We started from a 120-residue nanobody set against an LGFP repeat-containing protein from Mycobacteriaceae. All structures and binding changes here were computed from predicted interfaces, and none was measured.

The target sequence was: MAPSSTGAAPTSTQIAGKNGTEYTVEGPILAKWETLNDEQKKDLGAPYDNQKNTLDNSGVYQQYDGGVLIYRNGGPVYLVWGKIRDAWNDNQASQGKLGYPTADEMKEPDGSYKSTFEHGTITWKEGDEKATVTAS

The starting nanobody was: QVQLQESGGGLVQAGGSLRLSCAASGSTSKIHIMGWYRQAPGKEREFVAGISTLGFTAYADSVKGRFTISRDNDTVYLQMNSLKPEDTAVYYCAASKDVFDFGLTRADYWGQGTQVTVSS

Modelled complex:
């Protein structure tokens, strides 16, 4: 069924992946995706799967070529990407010791990038092979 | 590099059981998801089951209650009970380095496959 036309922004849309397959982007994840500027959308790229619950059902995510949009149930959607996502993935992502992101990636005064998670942070300096994990 | 080696396929009568194994070797420390796809002749490949390094499992609806996935270190097993002729396919082991790739949609490694044939 097509999205509602009753005057509200759609709660669901179809976005083509690089393979030509249409994927549903919906709900809180669509709302977050719409806040991204053009550069962020370019860097995130296309979705390559529909949204899914985490295996423990504590959250929802959607995979994109350049990163992931994810939220803990009841919380805001955040973007995790790049070397910071790689380090988070190495630590079991949302299911691991760091938990879910609690903010989007931010650029620090020293030029590094930082993402904040429920139980720690990950920082990455451009040019480094790997990001640094600090658990709390 | 990671290599996946399937074993345990064969011919079985409907209602029977088979147990597939998939051993991963090589640089396996970054593998977070392992599992199985299958492809019958003339059909698209379909997800069967997956298991994470934390022990979470996922199953296709068509096999729930009949198939059980399990793991022991770098070896994953698929116990297939109450087999039906529609389970006939080549079964492929797959592995992903991405914690979120529970459906093995972008699996990094694939086995060569093992034939399962269920006769009526």
């Amino acid at each position: 069924m097509a999205p509602s036309s009753t005057g509200a922004a759609p709660t669901s849309t179809q976005i083509a992946g690089k393979n030509g397959t249409e994927y549903t982007v919906e709900g809180p994840i669509l709302a977050k995706w719409e806040t991204l500027n053009d550069e962020q959308k370019k860097d995130l790229g296309a979705p390559y799967d529909n949204q899914k619950n985490t295996l423990d059902n504590s959250g929802v995510y959607q995979q994109y070529d350049g990163g992931v949009l994810i939220y803990r149930n009841g919380g805001p959607v955040y973007l995790v990407w790049g070397k910071i996502r790689d380090a988070w993935n190495d630590n079991q992502a949302s299911q691991g010791k760091l938990g879910y992101p609690t903010a989007d990636e931010m650029k620090e005064p020293d030029g590094s990038y930082k993402s904040t998670f429920e139980h720690g942070t990950i920082t990455w300096k451009e040019g480094d092979e790997k990001a640094t994990v600090t658990a709390s | 590099q990671v290599q996946l080696q399937e074993s345990g396929g064969g011919l079985v009568q409907a209602g029977g059981s088979l147990r597939l194994s998939c051993a991963a070797s090589g640089s396996t420390s970054k593998i977070h998801i392992m599992g199985w796809y299958r492809q019958a002749p003339g059909k698209e490949r379909e997800f069967v089951a997956g298991i994470s390094t934390l022990g979470f499992t996922a199953y296709a609806d068509s096999v729930k209650g009949r198939f059980t996935i399990s793991r022991d270190n770098d070896t994953v097993y698929l116990q297939m009970n109450s087999l039906k002729p529609e389970d006939t396919a080549v079964y492929y082991c797959a592995a992903s380095k991405d914690v979120f790739d529970f459906g093995l949609t972008r699996a990094d490694y694939w086995g060569q496959g093992t034939q399962v044939t269920v006769s009526s």

With each chain numbered sequentially, rather than by an antibody scheme, the binder's CDR3 spanned much of the site. Its Phe100 lay between the target's strand residues Tyr61 and Gln63 and helical Trp88, while Asp98 and Arg106 formed salt bridges with target Arg85 and Asp65. CDR1 met target Asp90 and Gln92, and CDR2 touched Gln92, Leu55 and Asp56. This was the first parent sequence, meaning the best design so far, from which each mutant was made and against which it was judged.

Modeling suggested that, upon p.Arg106Phe, the binder lost a great deal of affinity. In CDR3, the arginine had rested on target Tyr48 while pairing with Asp65. Phenylalanine has no charge to offer an aspartate, a plausible cause, though the mutant had no reliable pose to inspect.

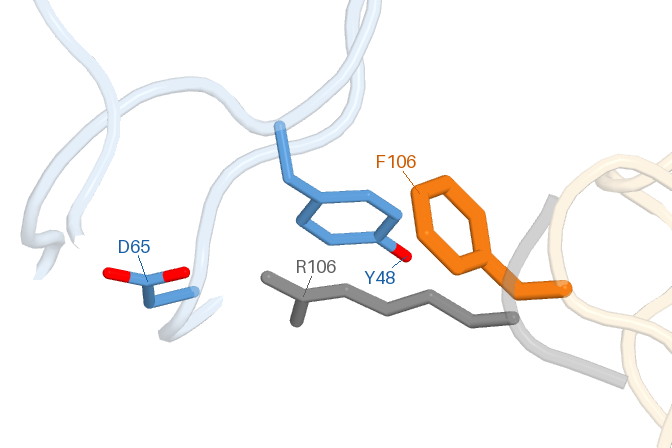
Here is p.Arg106Phe near target Tyr48 and Asp65, with the old side chain gray, the new one orange and target residues blue. These views use one predicted model apiece and draw its polar contacts as dashes; the text counts only contacts that most of the models share.

Applied to the same parent sequence, p.Phe102Ile yielded a predicted binder of about equal strength. Both CDR3 side chains lay against target Leu55, so this greasy contact apparently did not require a ring. The parent sequence stayed.

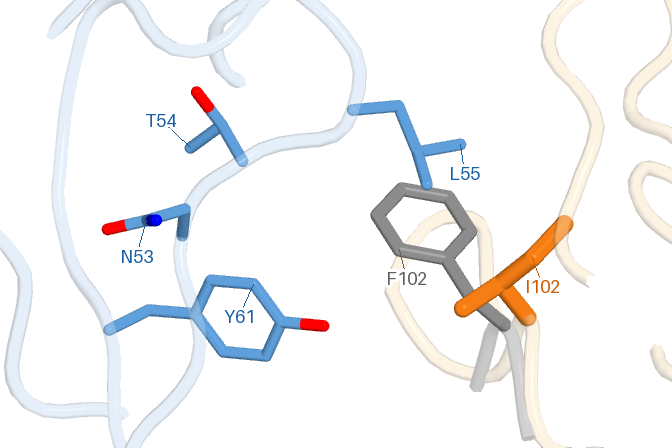
This shows p.Phe102Ile with target Asn53, Thr54, Leu55 and Tyr61.

The model suggested that p.Arg106Gln left affinity lower than before. Glutamine still leaned on target Tyr48, but the salt bridge to Asp65 was gone. As with phenylalanine, the missing positive charge was the likely reason, and we kept arginine.

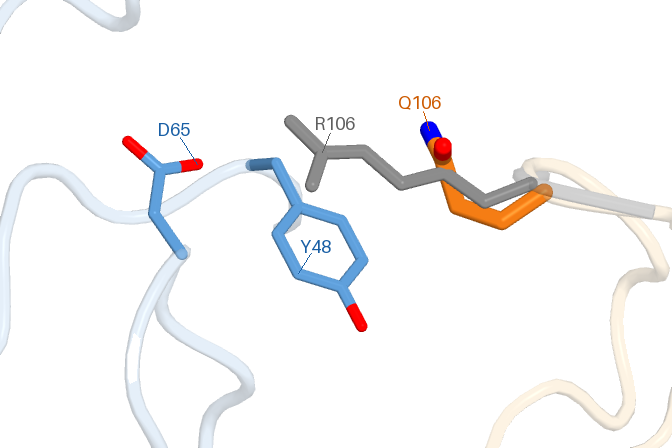
Target Tyr48 and Asp65 are drawn around p.Arg106Gln.

Next came p.Phe100Leu, and the predicted call was enhanced binding. Leucine preserved the backbone hydrogen bond to target Tyr61 and the packing against Tyr61, Trp88 and Ala93, while giving up Gln63 and Ile70. Along the loop, binder Thr105 gained a hydrogen bond to target Asp49. Perhaps the smaller hydrophobic side chain let CDR3 settle more comfortably. This mutant became the parent sequence.

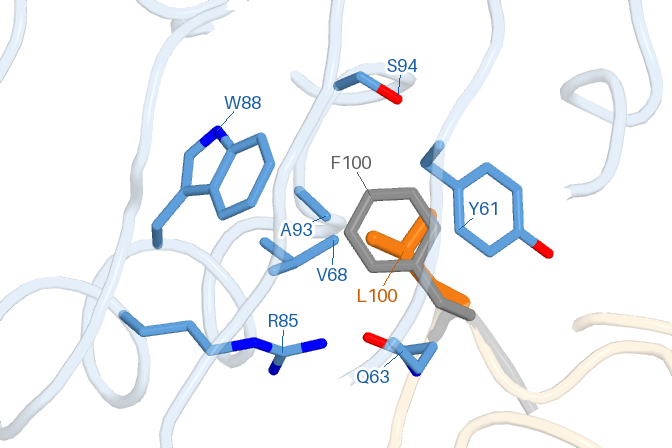
We see p.Phe100Leu among target Tyr61, Gln63, Val68, Arg85, Trp88, Ala93 and Ser94.

At that same position, p.Leu100Tyr was a major predicted setback, with no convincing pose. Since phenylalanine had been accommodated, the ring alone was unlikely to be the trouble. The extra hydroxyl may have been too long or too polar for the pocket between target Tyr61 and Trp88.

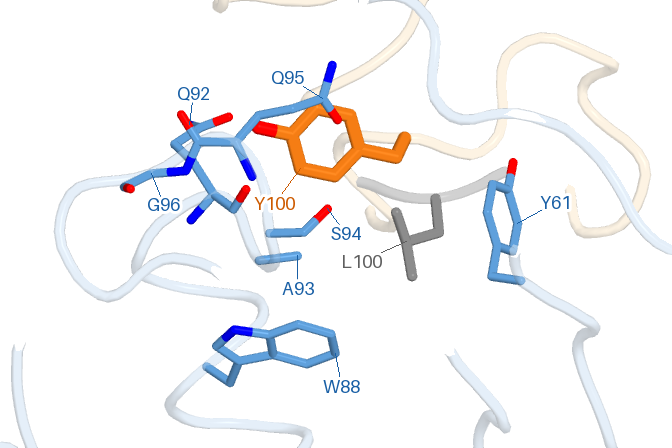
Laid onto the earlier design's pose, p.Leu100Tyr appears with target Tyr61, Trp88 and Gln92 through Gly96.

Incorporating p.Phe56Tyr, in CDR2, was predicted to leave affinity essentially unaltered. Either ring packed against the target's loop residues Leu55 and Asp56, and here the hydroxyl found no new partner. The parent sequence kept phenylalanine.

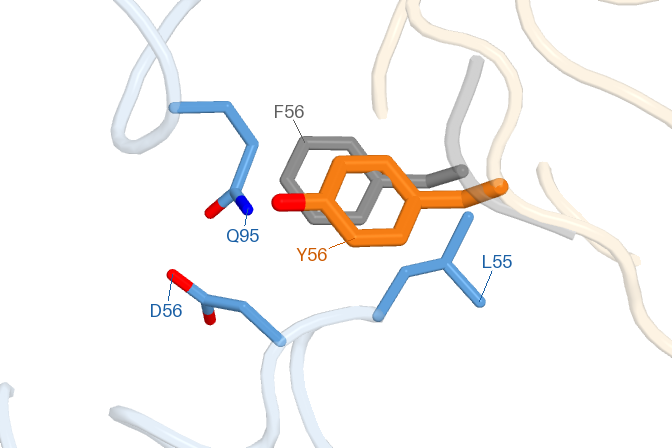
This is p.Phe56Tyr beside target Leu55, Asp56 and Gln95.

Upon p.Phe56Tyr, p.Leu100Phe, p.Thr105Ser and p.Arg106Gly together, the binder lost much of its modeled affinity, and its placement became uncertain. Tyr56 had been harmless alone, Phe100 restored a less favored residue, and Ser105 trimmed the side chain touching target Asp49. Gly106 removed the means of reaching Tyr48 and Asp65, making it a natural suspect, but the effects could not be separated.

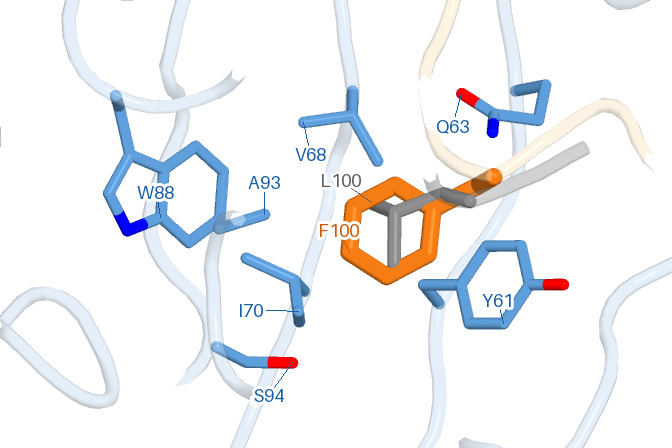
The p.Leu100Phe mutation is shown with target Tyr61, Gln63, Val68, Ile70, Trp88, Ala93 and Ser94.

Combining p.Lys30Arg, p.Leu54Ala, p.Asp98Leu and p.Phe102Ile yielded a looser binder in the model. Arg30 in CDR1 kept the charge but lost the salt bridge to target Asp90, and Ala54 in CDR2 no longer reached Gln92 or Gln95. Leu98 only grazed the target, without aspartate's bonds to Gln63 and Arg85. Ile102 held target Leu55 but let go of Thr54 and Tyr61, which phenylalanine touched in this parent sequence.

Elsewhere, binder Thr53 lost its hydrogen bond to target Gln92, while the Leu100 backbone gained one to Gln63. The losses were too scattered to blame on one mutation.

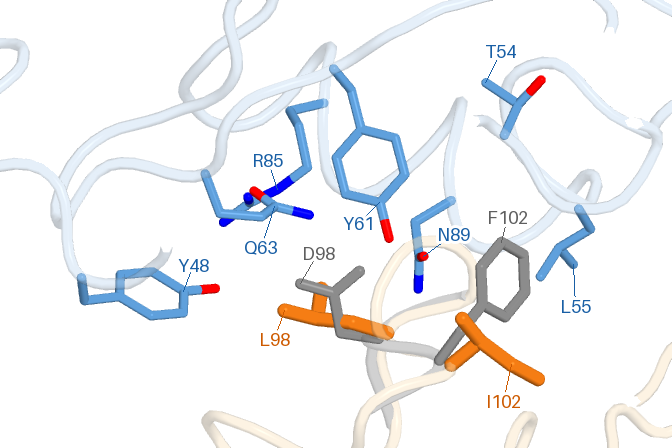
Here p.Phe102Ile and p.Asp98Leu appear with target Tyr48, Thr54, Leu55, Tyr61, Gln63, Arg85 and Asn89.

The model suggested that p.Lys30Arg, p.Lys97Thr, p.Asp98Asn and p.Arg106Met left affinity far lower, with no dependable pose. Binder Lys97 had bonded to target Asn89 through its backbone, so that swap was hard to interpret. The other three altered the partners of target Asp90, Arg85 and Asp65, and neutralizing both CDR3 salt bridges probably contributed.

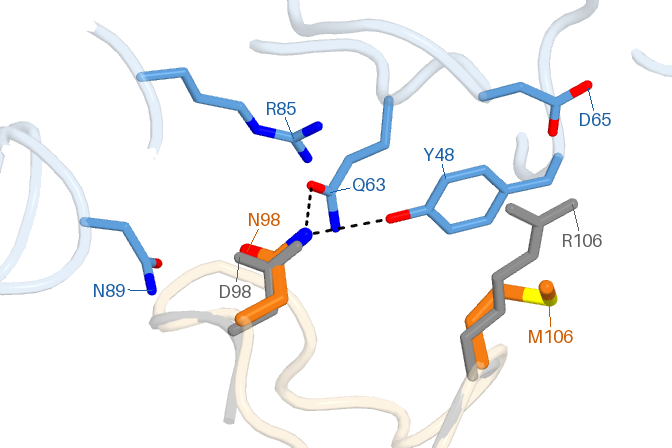
Target Tyr48, Gln63, Asp65, Arg85 and Asn89 accompany p.Asp98Asn and p.Arg106Met.

For p.Leu100Gly, the predicted call was sharply reduced binding, and the model could not place the binder with confidence. Glycine leaves nothing to pack against target Tyr61, Trp88 and Ala93, and it may also have made CDR3 too flexible.

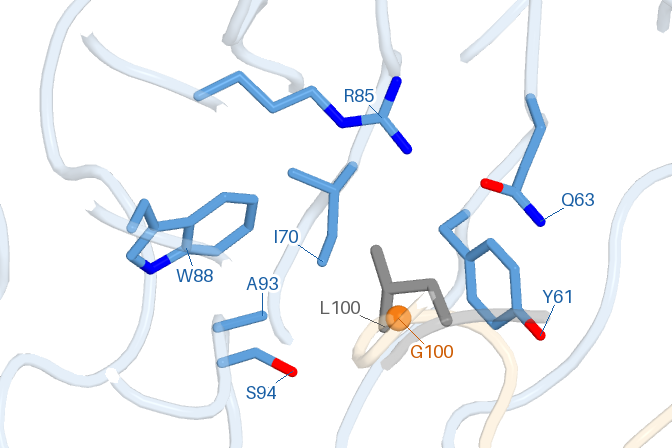
This view shows p.Leu100Gly with target Tyr61, Gln63, Ile70, Arg85, Trp88, Ala93 and Ser94.

The set of p.Phe56His, p.Thr57Leu, p.Lys97Val and p.Arg106Ser was likely a severe setback for predicted affinity, again without a trustworthy pose. His56 put a more polar ring by target Leu55, which Thr57 had only brushed, and Val97 changed a residue that bound through its backbone. Ser106 gave up the charge facing target Asp65, consistent with earlier losses, though not isolated here.

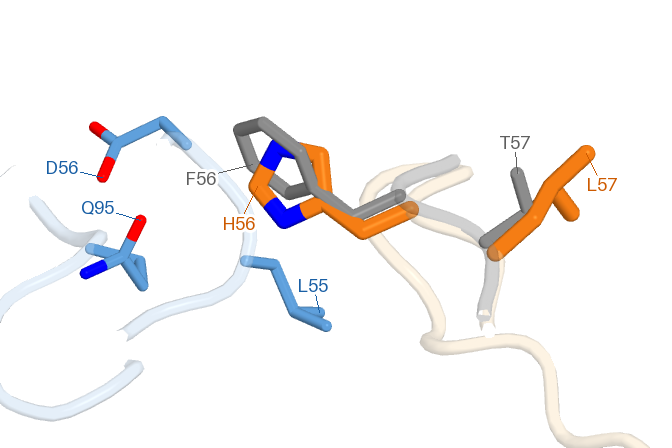
We see p.Phe56His and p.Thr57Leu near target Leu55, Asp56 and Gln95.

Incorporating p.Leu100Ser was predicted to reduce affinity greatly, and no clear binding mode emerged. Serine is small and polar, so it presumably could not replace leucine against the target's Tyr61 and Trp88 rings.

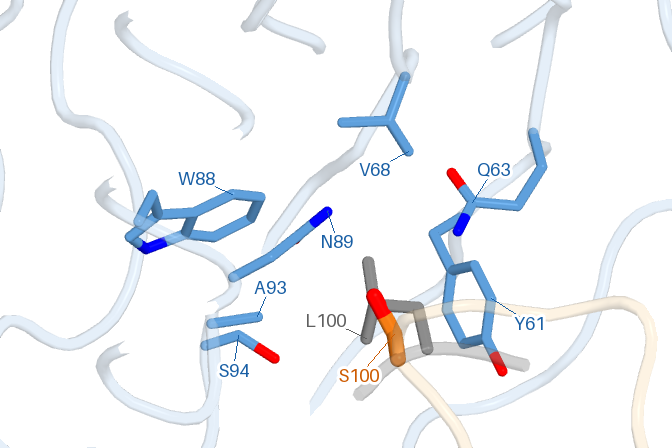
Around p.Leu100Ser are target Tyr61, Gln63, Val68, Trp88, Asn89, Ala93 and Ser94.

Modeling suggested that, upon p.His32Asp, p.Thr53Ser, p.Lys97Asn and p.Leu100Ala, the binder lost affinity heavily and had no settled pose. Binder His32 and Thr53 had hydrogen-bonded to target Gln92, and Lys97 to Asn89. Asp32 brought negative charge near target Asp90, while Ala100 probably underfilled the pocket. Either could have contributed.

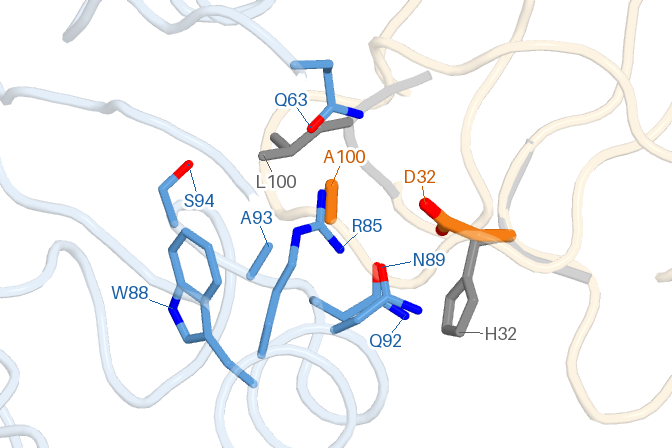
Laid onto the earlier design's pose, p.Leu100Ala and p.His32Asp appear with target Gln63, Arg85, Trp88, Asn89, Gln92, Ala93 and Ser94.

Applied together, p.His32Asn, p.Leu54Ile, p.Phe56Arg and p.Arg106Pro yielded a far looser predicted binder. Asn32 kept the hydrogen bond to target Gln92, and Ile54 still touched Gln92 but not Gln95. Arg56 stayed on Leu55, trading Asp56 packing for a hydrogen bond to Gln95. Pro106 retained Tyr48 without the Asp65 salt bridge.

Binder Phe102 also slipped off target Thr54 and Tyr61, and Thr105 lost its bond to Asp49. Proline might have distorted CDR3, although it was never tested alone.

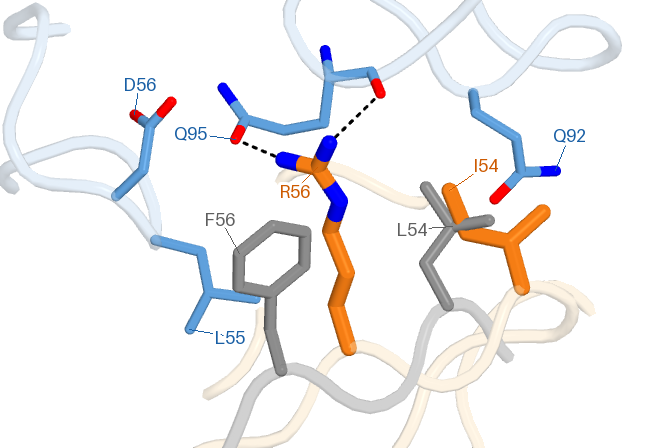
Shown here are p.Phe56Arg and p.Leu54Ile with target Leu55, Asp56, Gln92 and Gln95.

The model suggested that p.His32Lys, p.Phe56Tyr, p.Gly103Glu and p.Thr105Ile left affinity higher than before. In CDR1, Lys32 exchanged the hydrogen bond to target Gln92 for one to the Asp90 backbone, and packed against that residue. Tyr56 added Gln95 to its Leu55 and Asp56 contacts. In CDR3, Glu103 formed a salt bridge with target Lys52, where glycine had made no lasting contact. Ile105 gave up the hydrogen bond to Asp49 but packed on both Asp49 and Tyr48, while Phe102 lost target Thr54.

Better charge matching and broader packing were plausible explanations, but no single mutation could take the credit. All four entered the parent sequence.

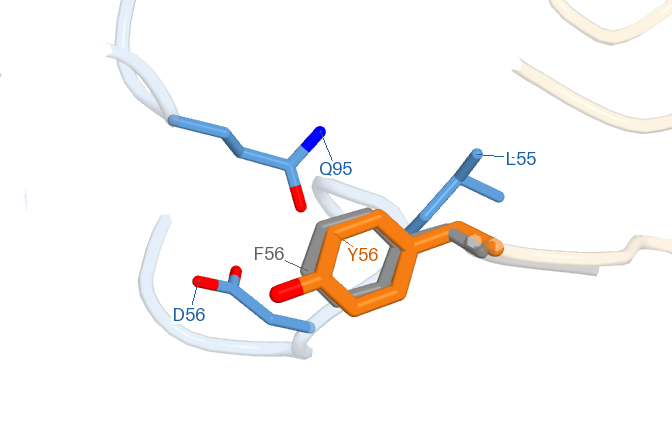
The p.Phe56Tyr mutation is drawn with target Leu55, Asp56 and Gln95.

On that background we looked at p.Leu100His, and the predicted call was much weaker binding. Histidine kept the backbone hydrogen bond to target Tyr61 and added one to Gln63. It packed on Tyr61, Gln63 and Trp88, but lost leucine's contacts with Val68 and Ala93. Binder Phe102 also left target Lys52 and Tyr61, and Tyr56 left Gln95. Apparently an extra hydrogen bond could not compensate for a polar ring in this hydrophobic pocket, so leucine stayed.

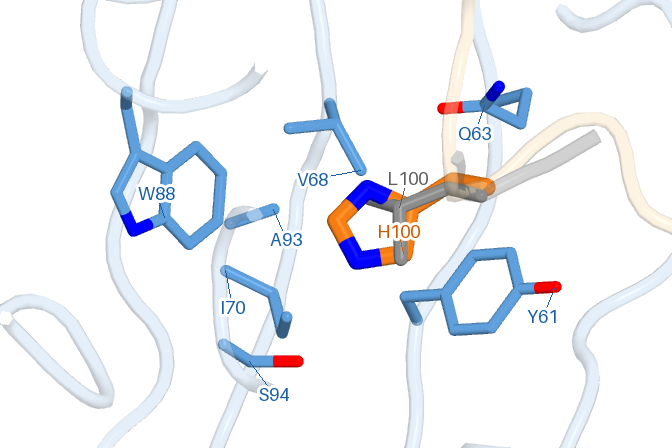
This shows p.Leu100His among target Tyr61, Gln63, Val68, Ile70, Trp88, Ala93 and Ser94.

The best design therefore carried p.His32Lys, p.Phe56Tyr, p.Phe100Leu, p.Gly103Glu and p.Thr105Ile. It was predicted to bind far better than the start, with a confidently modeled interface.

Its sequence was: QVQLQESGGGLVQAGGSLRLSCAASGSTSKIKIMGWYRQAPGKEREFVAGISTLGYTAYADSVKGRFTISRDNDTVYLQMNSLKPEDTAVYYCAASKDVLDFELIRADYWGQGTQVTVSS

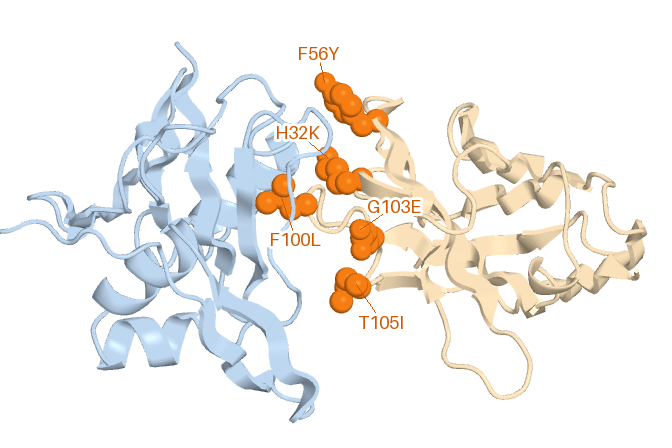
The whole final complex has the target pale blue, the binder pale orange and side chains differing from the start as orange spheres.

So what did this target want? The predictions favored a medium-sized hydrophobic side chain at binder position 100, filling the pocket of target Tyr61, Val68, Trp88 and Ala93. Leucine did best, with phenylalanine behind it. They also favored arginine at 106, resting on target Tyr48 and pairing with Asp65.

Around those anchors, the favored design matched charges: binder Asp98 with target Arg85, Glu103 with Lys52, and Lys30 with Asp90, with Lys32 alongside. Ile105 covered target Tyr48 and Asp49, though evidence for these positions came only from combined mutations. Binder Lys97 and Val99 held target Asn89 through backbone bonds, and Thr53 and Leu54 met Gln92. The contacts with target Leu55 were more forgiving, accepting phenylalanine or tyrosine at binder position 56 and, in the starting design, phenylalanine or isoleucine at 102.

Above all, the predictions argued against tiny or polar residues at 100, including tyrosine and histidine, and against giving up the positive charge at 106.